Student: What are we starting from, and how does it sit on the target?

The target, a Pseudomonadota protein with an antitoxin Xre/MbcA/ParS-like toxin-binding domain: MKRGQLICHCFLREALRAIRAAADQCGDLDRALFWYRNEPLPPFGYKTAEQLVSDGRTDDLLRYIASLETGAAG

The starting nanobody, numbered sequentially along its chain: QVQLQESGGGLVQAGGSLRLSCAASGSTSTIIVMGWYRQAPGKQREFVAISFAGRLIYAGSVKGRFTISRDNAKNTVYLQMNSLEPEDTAVYYCNVFTLDDEYWGQGTQVTVSA

Structure prediction before any mutation:
């Protein structure tokens, strides 16, 4: 769902930060892209990563992804 | 390192159509976003359309008239521009993001005469 604003460069850079972090986690860019768009995230009311980036919550999302790196079984 | 080659610009009458192409070559395996921006004289560069993670996203001013498509095998993005208006006159730039870097084309002029 699109906000009432055009996609801007800063938005794309934040999306790429999230996708890079996810790809670093799983080692597969295609899986990271699928996850970014489609995986509902229970700690965020089942929003996807894409929705969190659109909401300006990229830093919260990156902290969550980092928590997965510390040994959470994925 | 990605090189971009744009083509398809030109002069067209209002109501006409043009198709822009942008072919990416080099280290293309990590290309994530391909898209188009435009800049009219005296204005800031503005978003037109992108292909990102299987999504096609358009600026409101072009939605319904422009269609972006992508041939992943050729690493080429296209912009089909129909029902052109004089307000679409601008230099159109191809933009590509890889996982690590951003690249811009040199731009192609589109001029729509009344």
């Amino acid at each position: 769902m699109k906000r009432g604003q055009l996609i801007c460069h800063c938005f794309l850079r934040e999306a790429l930060r999230a996708i890079r972090a996810a790809a670093d986690q799983c080692g597969d860019l295609d899986r990271a892209l699928f996850w970014y768009r489609n995986e509902p995230l229970p700690p965020f009311g089942y929003k996807t990563a894409e929705q969190l980036v659109s909401d300006g919550r990229t830093d919260d999302l990156l902290r969550y992804i980092a928590s997965l790196e510390t040994g959470a079984a994925g | 390192q990605v090189q971009l080659q744009e083509s398809g610009g030109g002069l067209v009458q209002a109501g006409g159509s043009l198709r822009l192409s942008c072919a990416a070559s080099g280290s293309t395996s990590t290309i994530i976003v391909m898209g188009w921006y435009r800049q009219a004289p005296g204005k800031q560069r503005e978003f037109v359309a992108i292909s990102f993670a299987g999504r096609l996203i358009y600026a409101g001013s072009v939605k319904g008239r422009f269609t972006i498509s992508r041939d992943n095998a050729k690493n080429t993005v296209y912009l089909q521009m129909n029902s052109l208006e004089p307000e679409d006159t601008a230099v159109y730039y191809c933009n590509v993001f890889t996982l690590d870097d951003e690249y811009w084309g040199q731009g192609t002029q589109v001029t729509v005469s009344a």

Tutor: All structures and outcomes here are computed, not measured. The binder's Ile32, Val33, Phe52 and Phe97 cover a hydrophobic helical surface made of target Leu12, Ala15, Leu16, Ile19, Leu29 and Leu33. Binder Ala53 and Leu99 make backbone hydrogen bonds to target Arg37 and Arg20, respectively. Salt bridges join binder Arg55 to target Glu50, Asp100 to target Arg20, and Glu102 to target Arg13. The binder also touches Ile7 and His9 in a target loop.

Student: Can the F52G/A59D variant out-bind the starting design?

Tutor: No, it is predicted to fall short, and it finds no reliable placement. Binder Phe52 lies against target Ala15 and Ile19, while Ala59 has no lasting contact. Glycine probably leaves that greasy patch uncovered, but the two CDR2 mutations cannot be separated.

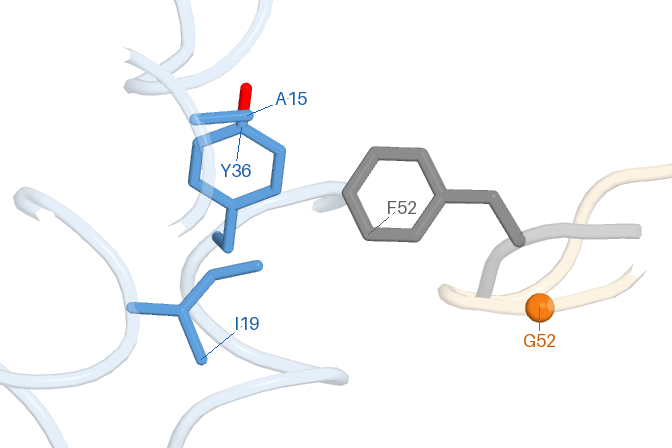
F52G beside target Ala15, Ile19 and Tyr36, with the old side chain gray, the new one orange and target residues blue. Dashes in these pictures mark polar contacts in a single prediction; only those that persist from model to model count as bonds in the text.

Student: Is binding gained or reduced with Y58E?

Tutor: Neither; the prediction is about unchanged. Neither tyrosine nor glutamate at this CDR2 position keeps hold of the target, which may explain the tolerance. The starting sequence remains the working design.

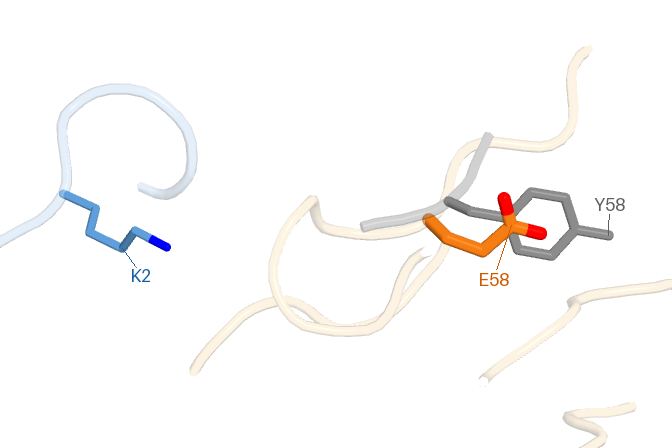
Y58E, shown with target Lys2.

Student: With F97N/D100N, is binding tightened or loosened?

Tutor: Greatly tightened, by the look of the model. In CDR3, Phe97 touches target His9, Leu12 and Leu16, whereas Asn97 keeps only Leu16. Asn100 gives up the salt bridge and merely grazes target Arg20. The binder moves, losing its Phe47 contact with target Ile7 and its Glu102 hydrogen bond to His9. In exchange, binder Ile32 reaches target Ile19, and Thr98 makes a backbone hydrogen bond to Arg20. The new seating may outweigh the losses, though neither mutation can take the credit alone. This becomes the working design.

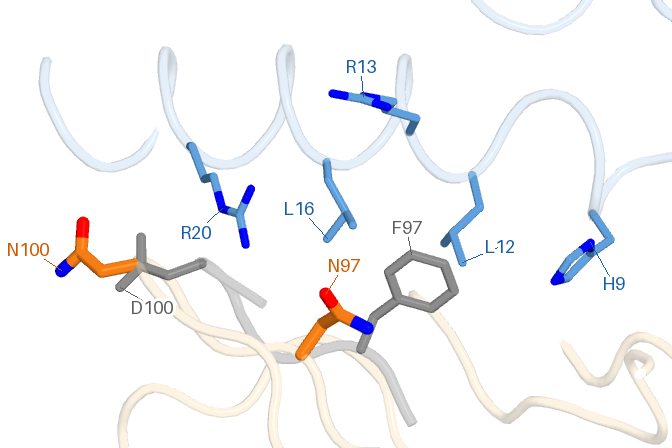
F97N/D100N with target His9, Leu12, Arg13, Leu16 and Arg20.

Student: Is binding worse or better with N97I?

Tutor: Worse, in the prediction. Isoleucine rests on target Leu16 just as asparagine does, but binder Val33 loses target Leu12. The branched side chain may disturb the neighboring packing, even though its hydrophobicity would seem to suit a leucine partner.

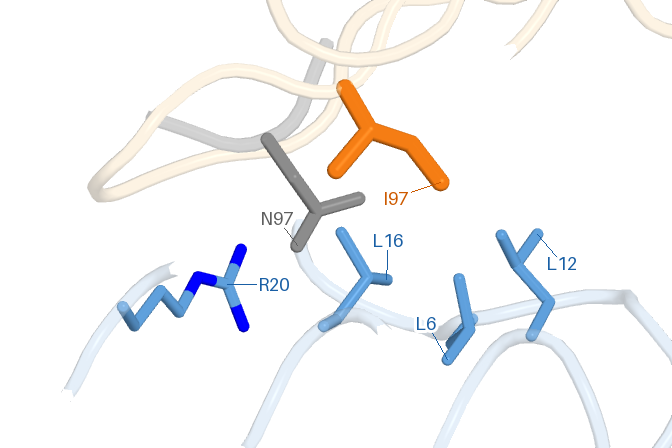
N97I among target Leu6, Leu12, Leu16 and Arg20.

Student: In short, what is the expected effect of F52I/T98N?

Tutor: It is expected to diminish binding greatly. Binder Phe52 now spans target Leu12, Ala15 and Ile19, and isoleucine keeps only Leu12. Asn98 loses the backbone hydrogen bond to target Arg20 and just brushes Leu16. The binder shifts, bringing its Thr30 onto target Leu29. Either mutation could be responsible.

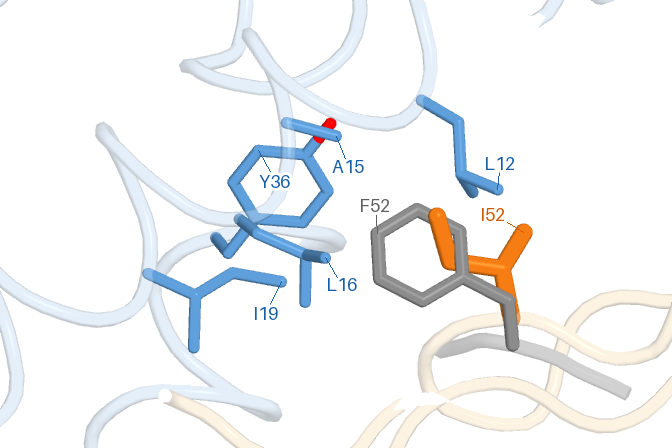
F52I with target Leu12, Ala15, Leu16, Ile19 and Tyr36.

Student: Suppose I say A53W would impair recognition of the target. True?

Tutor: True, the prediction is a severe impairment, with no dependable binding arrangement. Ala53 in CDR2 nestles against target Tyr36 and Arg37, its backbone bonded to the arginine. Such a close approach probably leaves little room for tryptophan.

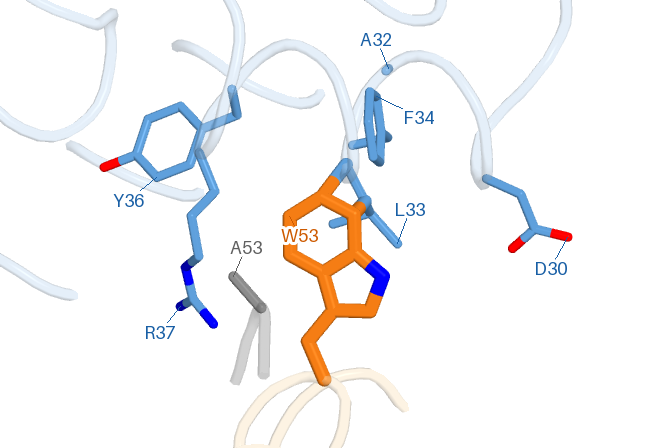
A53W near target Leu33, Phe34, Tyr36 and Arg37.

Student: Can N100R out-bind the working design?

Tutor: No, it falls short in the model. Both asparagine and arginine only skim target Arg20, so the contacts do not explain it. Repulsion between the two positive side chains is a plausible cause.

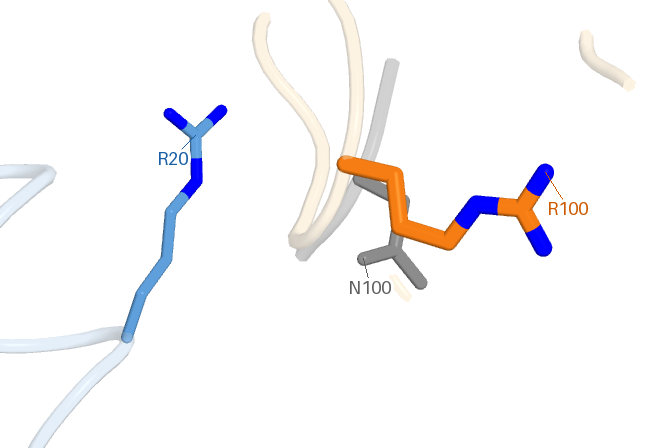
N100R beside target Arg20.

Student: Is binding gained or reduced with L99V?

Tutor: Sharply reduced, as computed, and the complex has no well-defined arrangement. Leu99 in CDR3 lies against target Arg20 and Leu29 and bonds to Arg20 through its backbone. Valine is shorter and branches next to the backbone, so it may lack the reach or distort the loop.

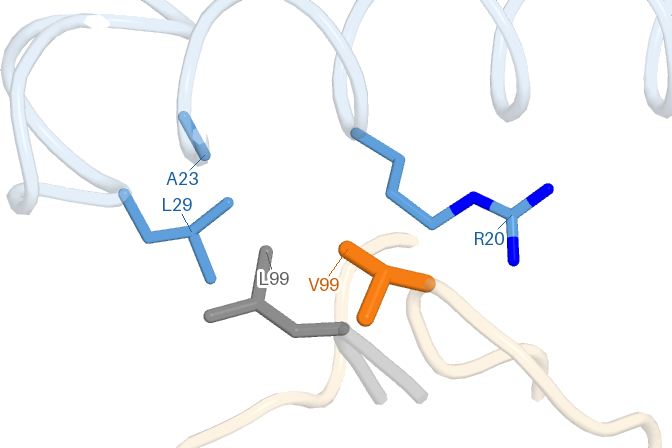
L99V with target Arg20, Ala23 and Leu29.

Student: Does A53V tighten or loosen binding?

Tutor: The model suggests it loosens it considerably. Valine keeps alanine's contacts with target Tyr36 and Arg37, including the backbone hydrogen bond. However, the binder moves, and its Thr98 loses the bond to target Arg20. Even a little extra bulk here seems to be paid for elsewhere.

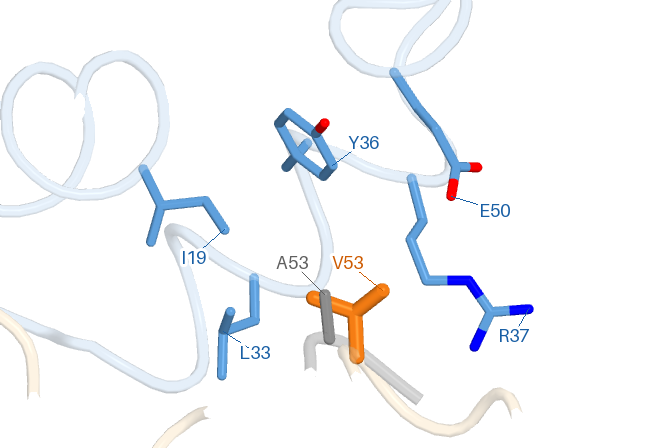
A53V with target Ile19, Leu33, Tyr36, Arg37 and Glu50.

Student: Is binding worse or better with T98Q?

Tutor: Predicted to be much worse, with no trustworthy placement. Binder Thr98 meets target Arg20 through its backbone, which glutamine could also do in principle. Perhaps threonine's short, branched side chain holds CDR3 in the shape that bond requires.

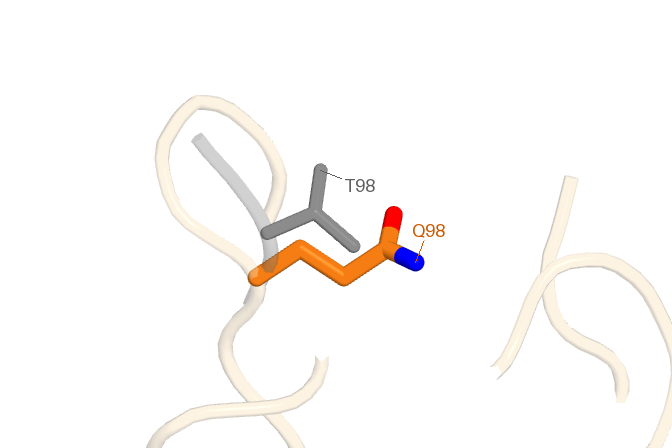
T98Q, with no target residue close enough to draw.

Student: Briefly, what should I expect from I50E?

Tutor: It is expected to enhance binding. Ile50 in CDR2 leans on target Leu12; the binder's new Glu50 instead lies against target His9 and hydrogen-bonds to it. Binder Arg55 and Ile57 also pick up target Ile7. A carboxylate is a natural partner for a histidine ring, which likely makes the trade worthwhile. The working design now carries I50E as well.

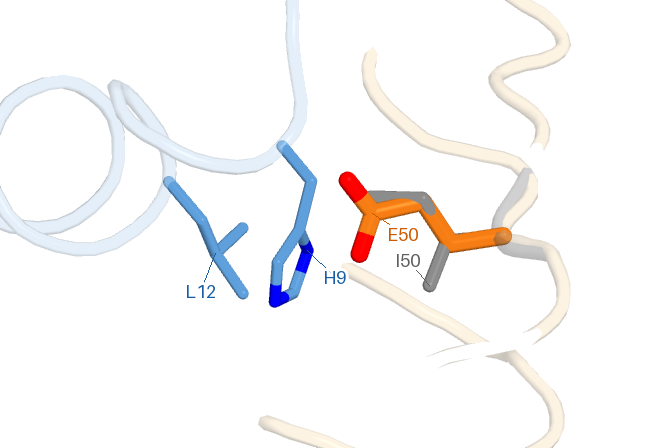
I50E with target His9 and Leu12.

Student: On this new background, A53W would impair recognition. True?

Tutor: True, it is predicted to be badly impaired. Tryptophan keeps the backbone bond to target Arg37 and trades Tyr36 for Leu33 and Phe34, while binder Leu99 gains target Ala23. But binder Glu50 and Ile57 stop resting on target His9, and Thr98 loses its bond to Arg20. As with valine, bulk appears to unsettle distant contacts.

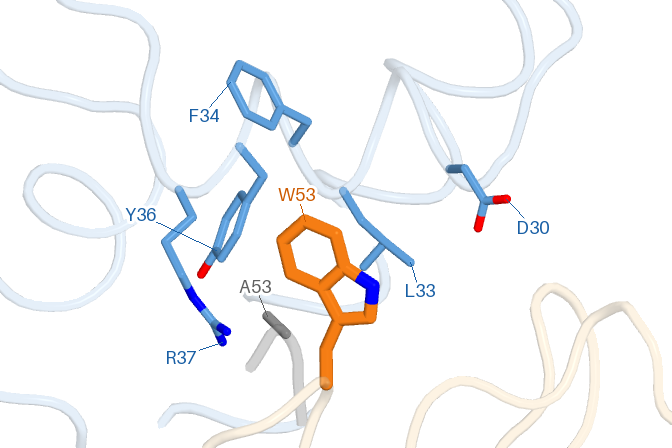
A53W with target Asp30, Leu33, Phe34, Tyr36 and Arg37.

Student: Can T98N by itself beat the working design?

Tutor: No, it is predicted to fall far short. Asn98 again loses the backbone bond to target Arg20 and only brushes Leu16. Binder Arg55 lets go of target Ile7, and Ile57 of His9. New contacts from binder Phe52 to target Leu16, Leu99 to Ile19 and Asn100 to Arg20 apparently do not compensate. So T98N may also account for the earlier F52I/T98N result, leaving isoleucine's part unknown.

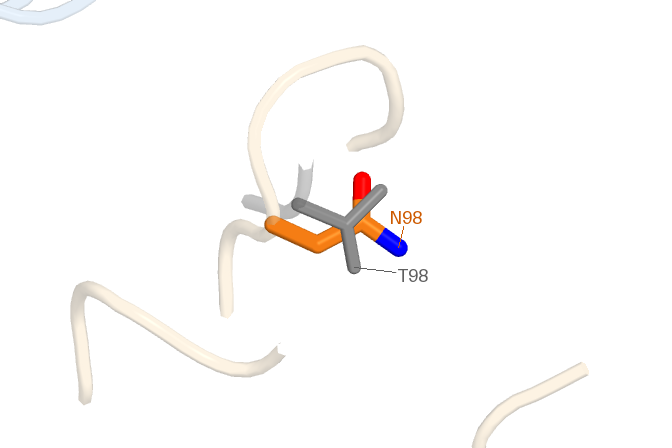
T98N, with no target residue near enough to show.

Student: Is binding gained or reduced with S29N/N97L?

Tutor: Greatly reduced in the prediction, which gives no settled arrangement. In the working design, Ser29 in CDR1 grazes target Leu29, and Asn97 rests on target Leu16. The result echoes N97I, another hydrophobic replacement at 97, but S29N could equally be the cause.

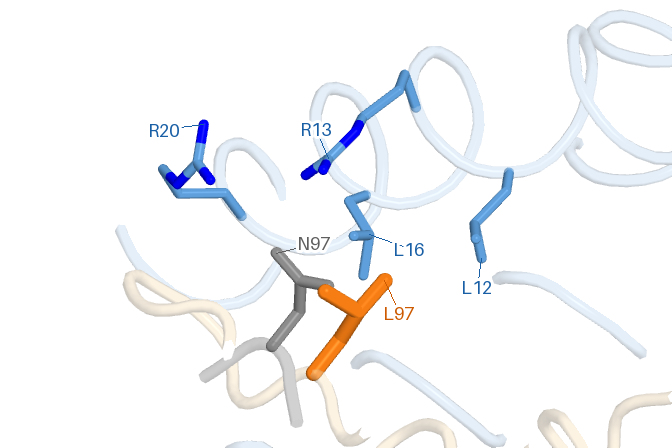
N97L with target Leu12, Arg13, Leu16 and Arg20.

Student: With L99R, is binding tightened or loosened?

Tutor: Seemingly neither, going by the model. Arginine keeps the backbone bond to target Arg20 but gives up leucine's packing on Arg20 and Leu29. Instead it lies on target Ala23, hydrogen-bonds to that residue's backbone and forms a salt bridge with Asp24. Binder Glu50 gains target Leu12, while binder Tyr37 loses a hydrogen bond to His9. These exchanges appear to cancel, and Leu99 stays.

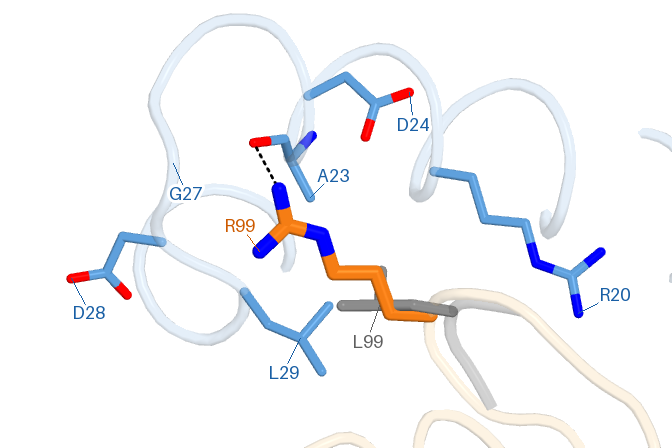
L99R with target Arg20, Ala23, Asp24 and Leu29.

Student: Is binding worse or better with F52L?

Tutor: Better, as computed. Binder Phe52 presses on target Leu12, Ala15 and Ile19, whereas leucine touches them only lightly, and binder Leu99 stops packing against target Arg20. The contacts do not explain the gain; a smaller side chain that is still hydrophobic may simply fit more easily. F52L joins the working design.

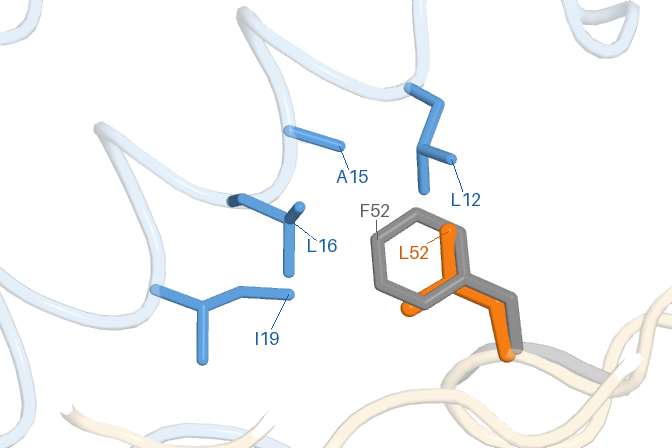
F52L with target Leu12, Ala15, Leu16 and Ile19.

Student: What is the expected effect of S29V?

Tutor: It is expected to diminish binding greatly. Binder Ser29 skims target Leu29, and valine has no persistent contact. The binder moves, bringing its Thr30 onto target Leu29 and Leu52 onto Leu12 and Ala15. Target His9, though, loses its packing with binder Tyr37 and Phe47 and its hydrogen bond with binder Glu50. Valine may reshape CDR1 enough to tilt the binder away from that histidine.

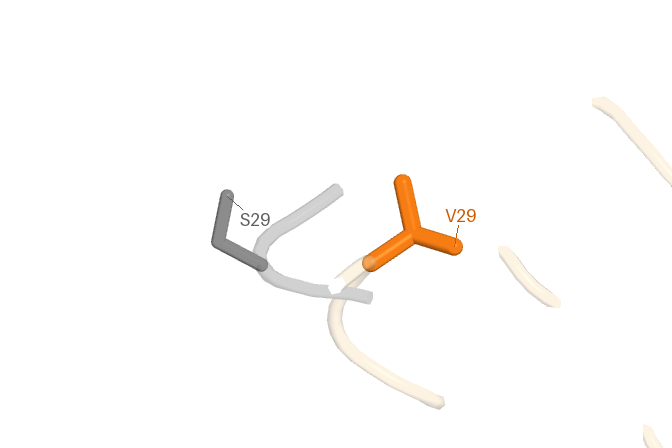
S29V, with no target residue within drawing range.

Student: I32F/T98K would impair recognition. True?

Tutor: True, the predicted impairment is large, and no convincing placement emerges. Ile32 in CDR1 fits against target Leu16, Ile19 and Leu29, where phenylalanine might be cramped. Lysine replaces the binder's Thr98 and brings positive charge to a position that bonds to target Arg20. Given the other results at 98, I32F cannot be judged separately.

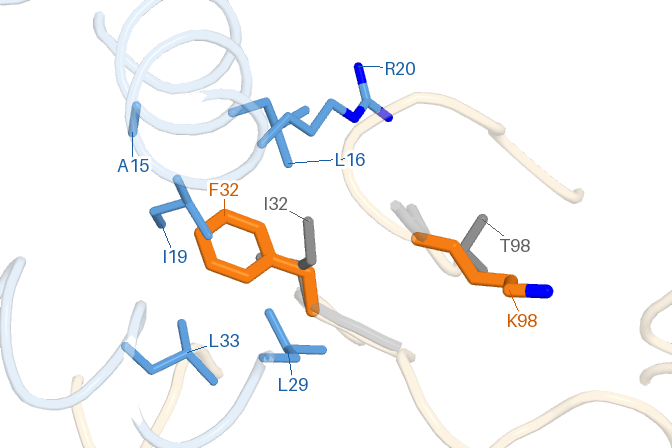
I32F/T98K laid onto the working design's pose, with target Leu16, Ile19, Arg20 and Leu29.

Student: Can R55D out-bind the working design?

Tutor: No, it falls far short in the prediction. Arg55 in CDR2 forms a salt bridge with target Glu50 and lies against target Arg37 despite their like charges. Aspartate reverses this, pairing with Arg37 but sitting near the target's negative Glu50. The packing on Arg37 goes, as does that of the binder's own Glu50 on target His9. Arginine's length may matter here as well as its charge.

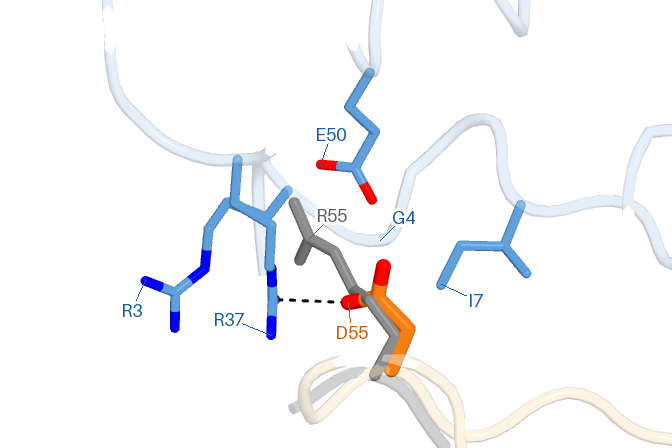
R55D with target Ile7, Arg37 and Glu50.

Student: Which design comes out best overall?

Tutor: The one carrying I50E/F52L/F97N/D100N. It is predicted to bind far better than the starting design, with a confidently modelled interface.

Its sequence: QVQLQESGGGLVQAGGSLRLSCAASGSTSTIIVMGWYRQAPGKQREFVAESLAGRLIYAGSVKGRFTISRDNAKNTVYLQMNSLEPEDTAVYYCNVNTLNDEYWGQGTQVTVSA

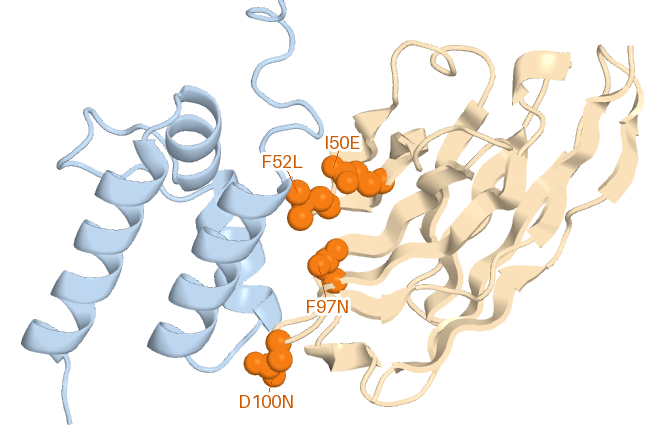
The final complex, with the target pale blue, the binder pale orange and the side chains that differ from the start as orange spheres.

Student: So what does this target want from a binder?

Tutor: The predictions favor a hydrophobic center with well-placed polar contacts around it. Binder Ile32 and Val33 cover target Leu12, Leu16, Ile19 and Leu29, with leucine preferred to phenylalanine at 52. Against Leu16, asparagine at 97 does better than isoleucine. Target His9 is best met by glutamate at binder position 50, surrounded by Tyr37, Phe47 and Ile57.

The two target arginines, Arg37 and Arg20, are held through the binder's backbone. Arg37 favors a small alanine at 53, with binder Arg55 alongside pairing with target Glu50. Arg20 favors threonine at 98 and a longer side chain, leucine or arginine, at 99.

The predictions argue against bulk at binder position 53, replacing Thr98, valine at 29 or 99, aspartate at 55 and arginine at 100. They also caution against adding contacts for their own sake: variants that gain hydrophobic packing while losing their hold on target His9 or Arg20 repeatedly fare worse.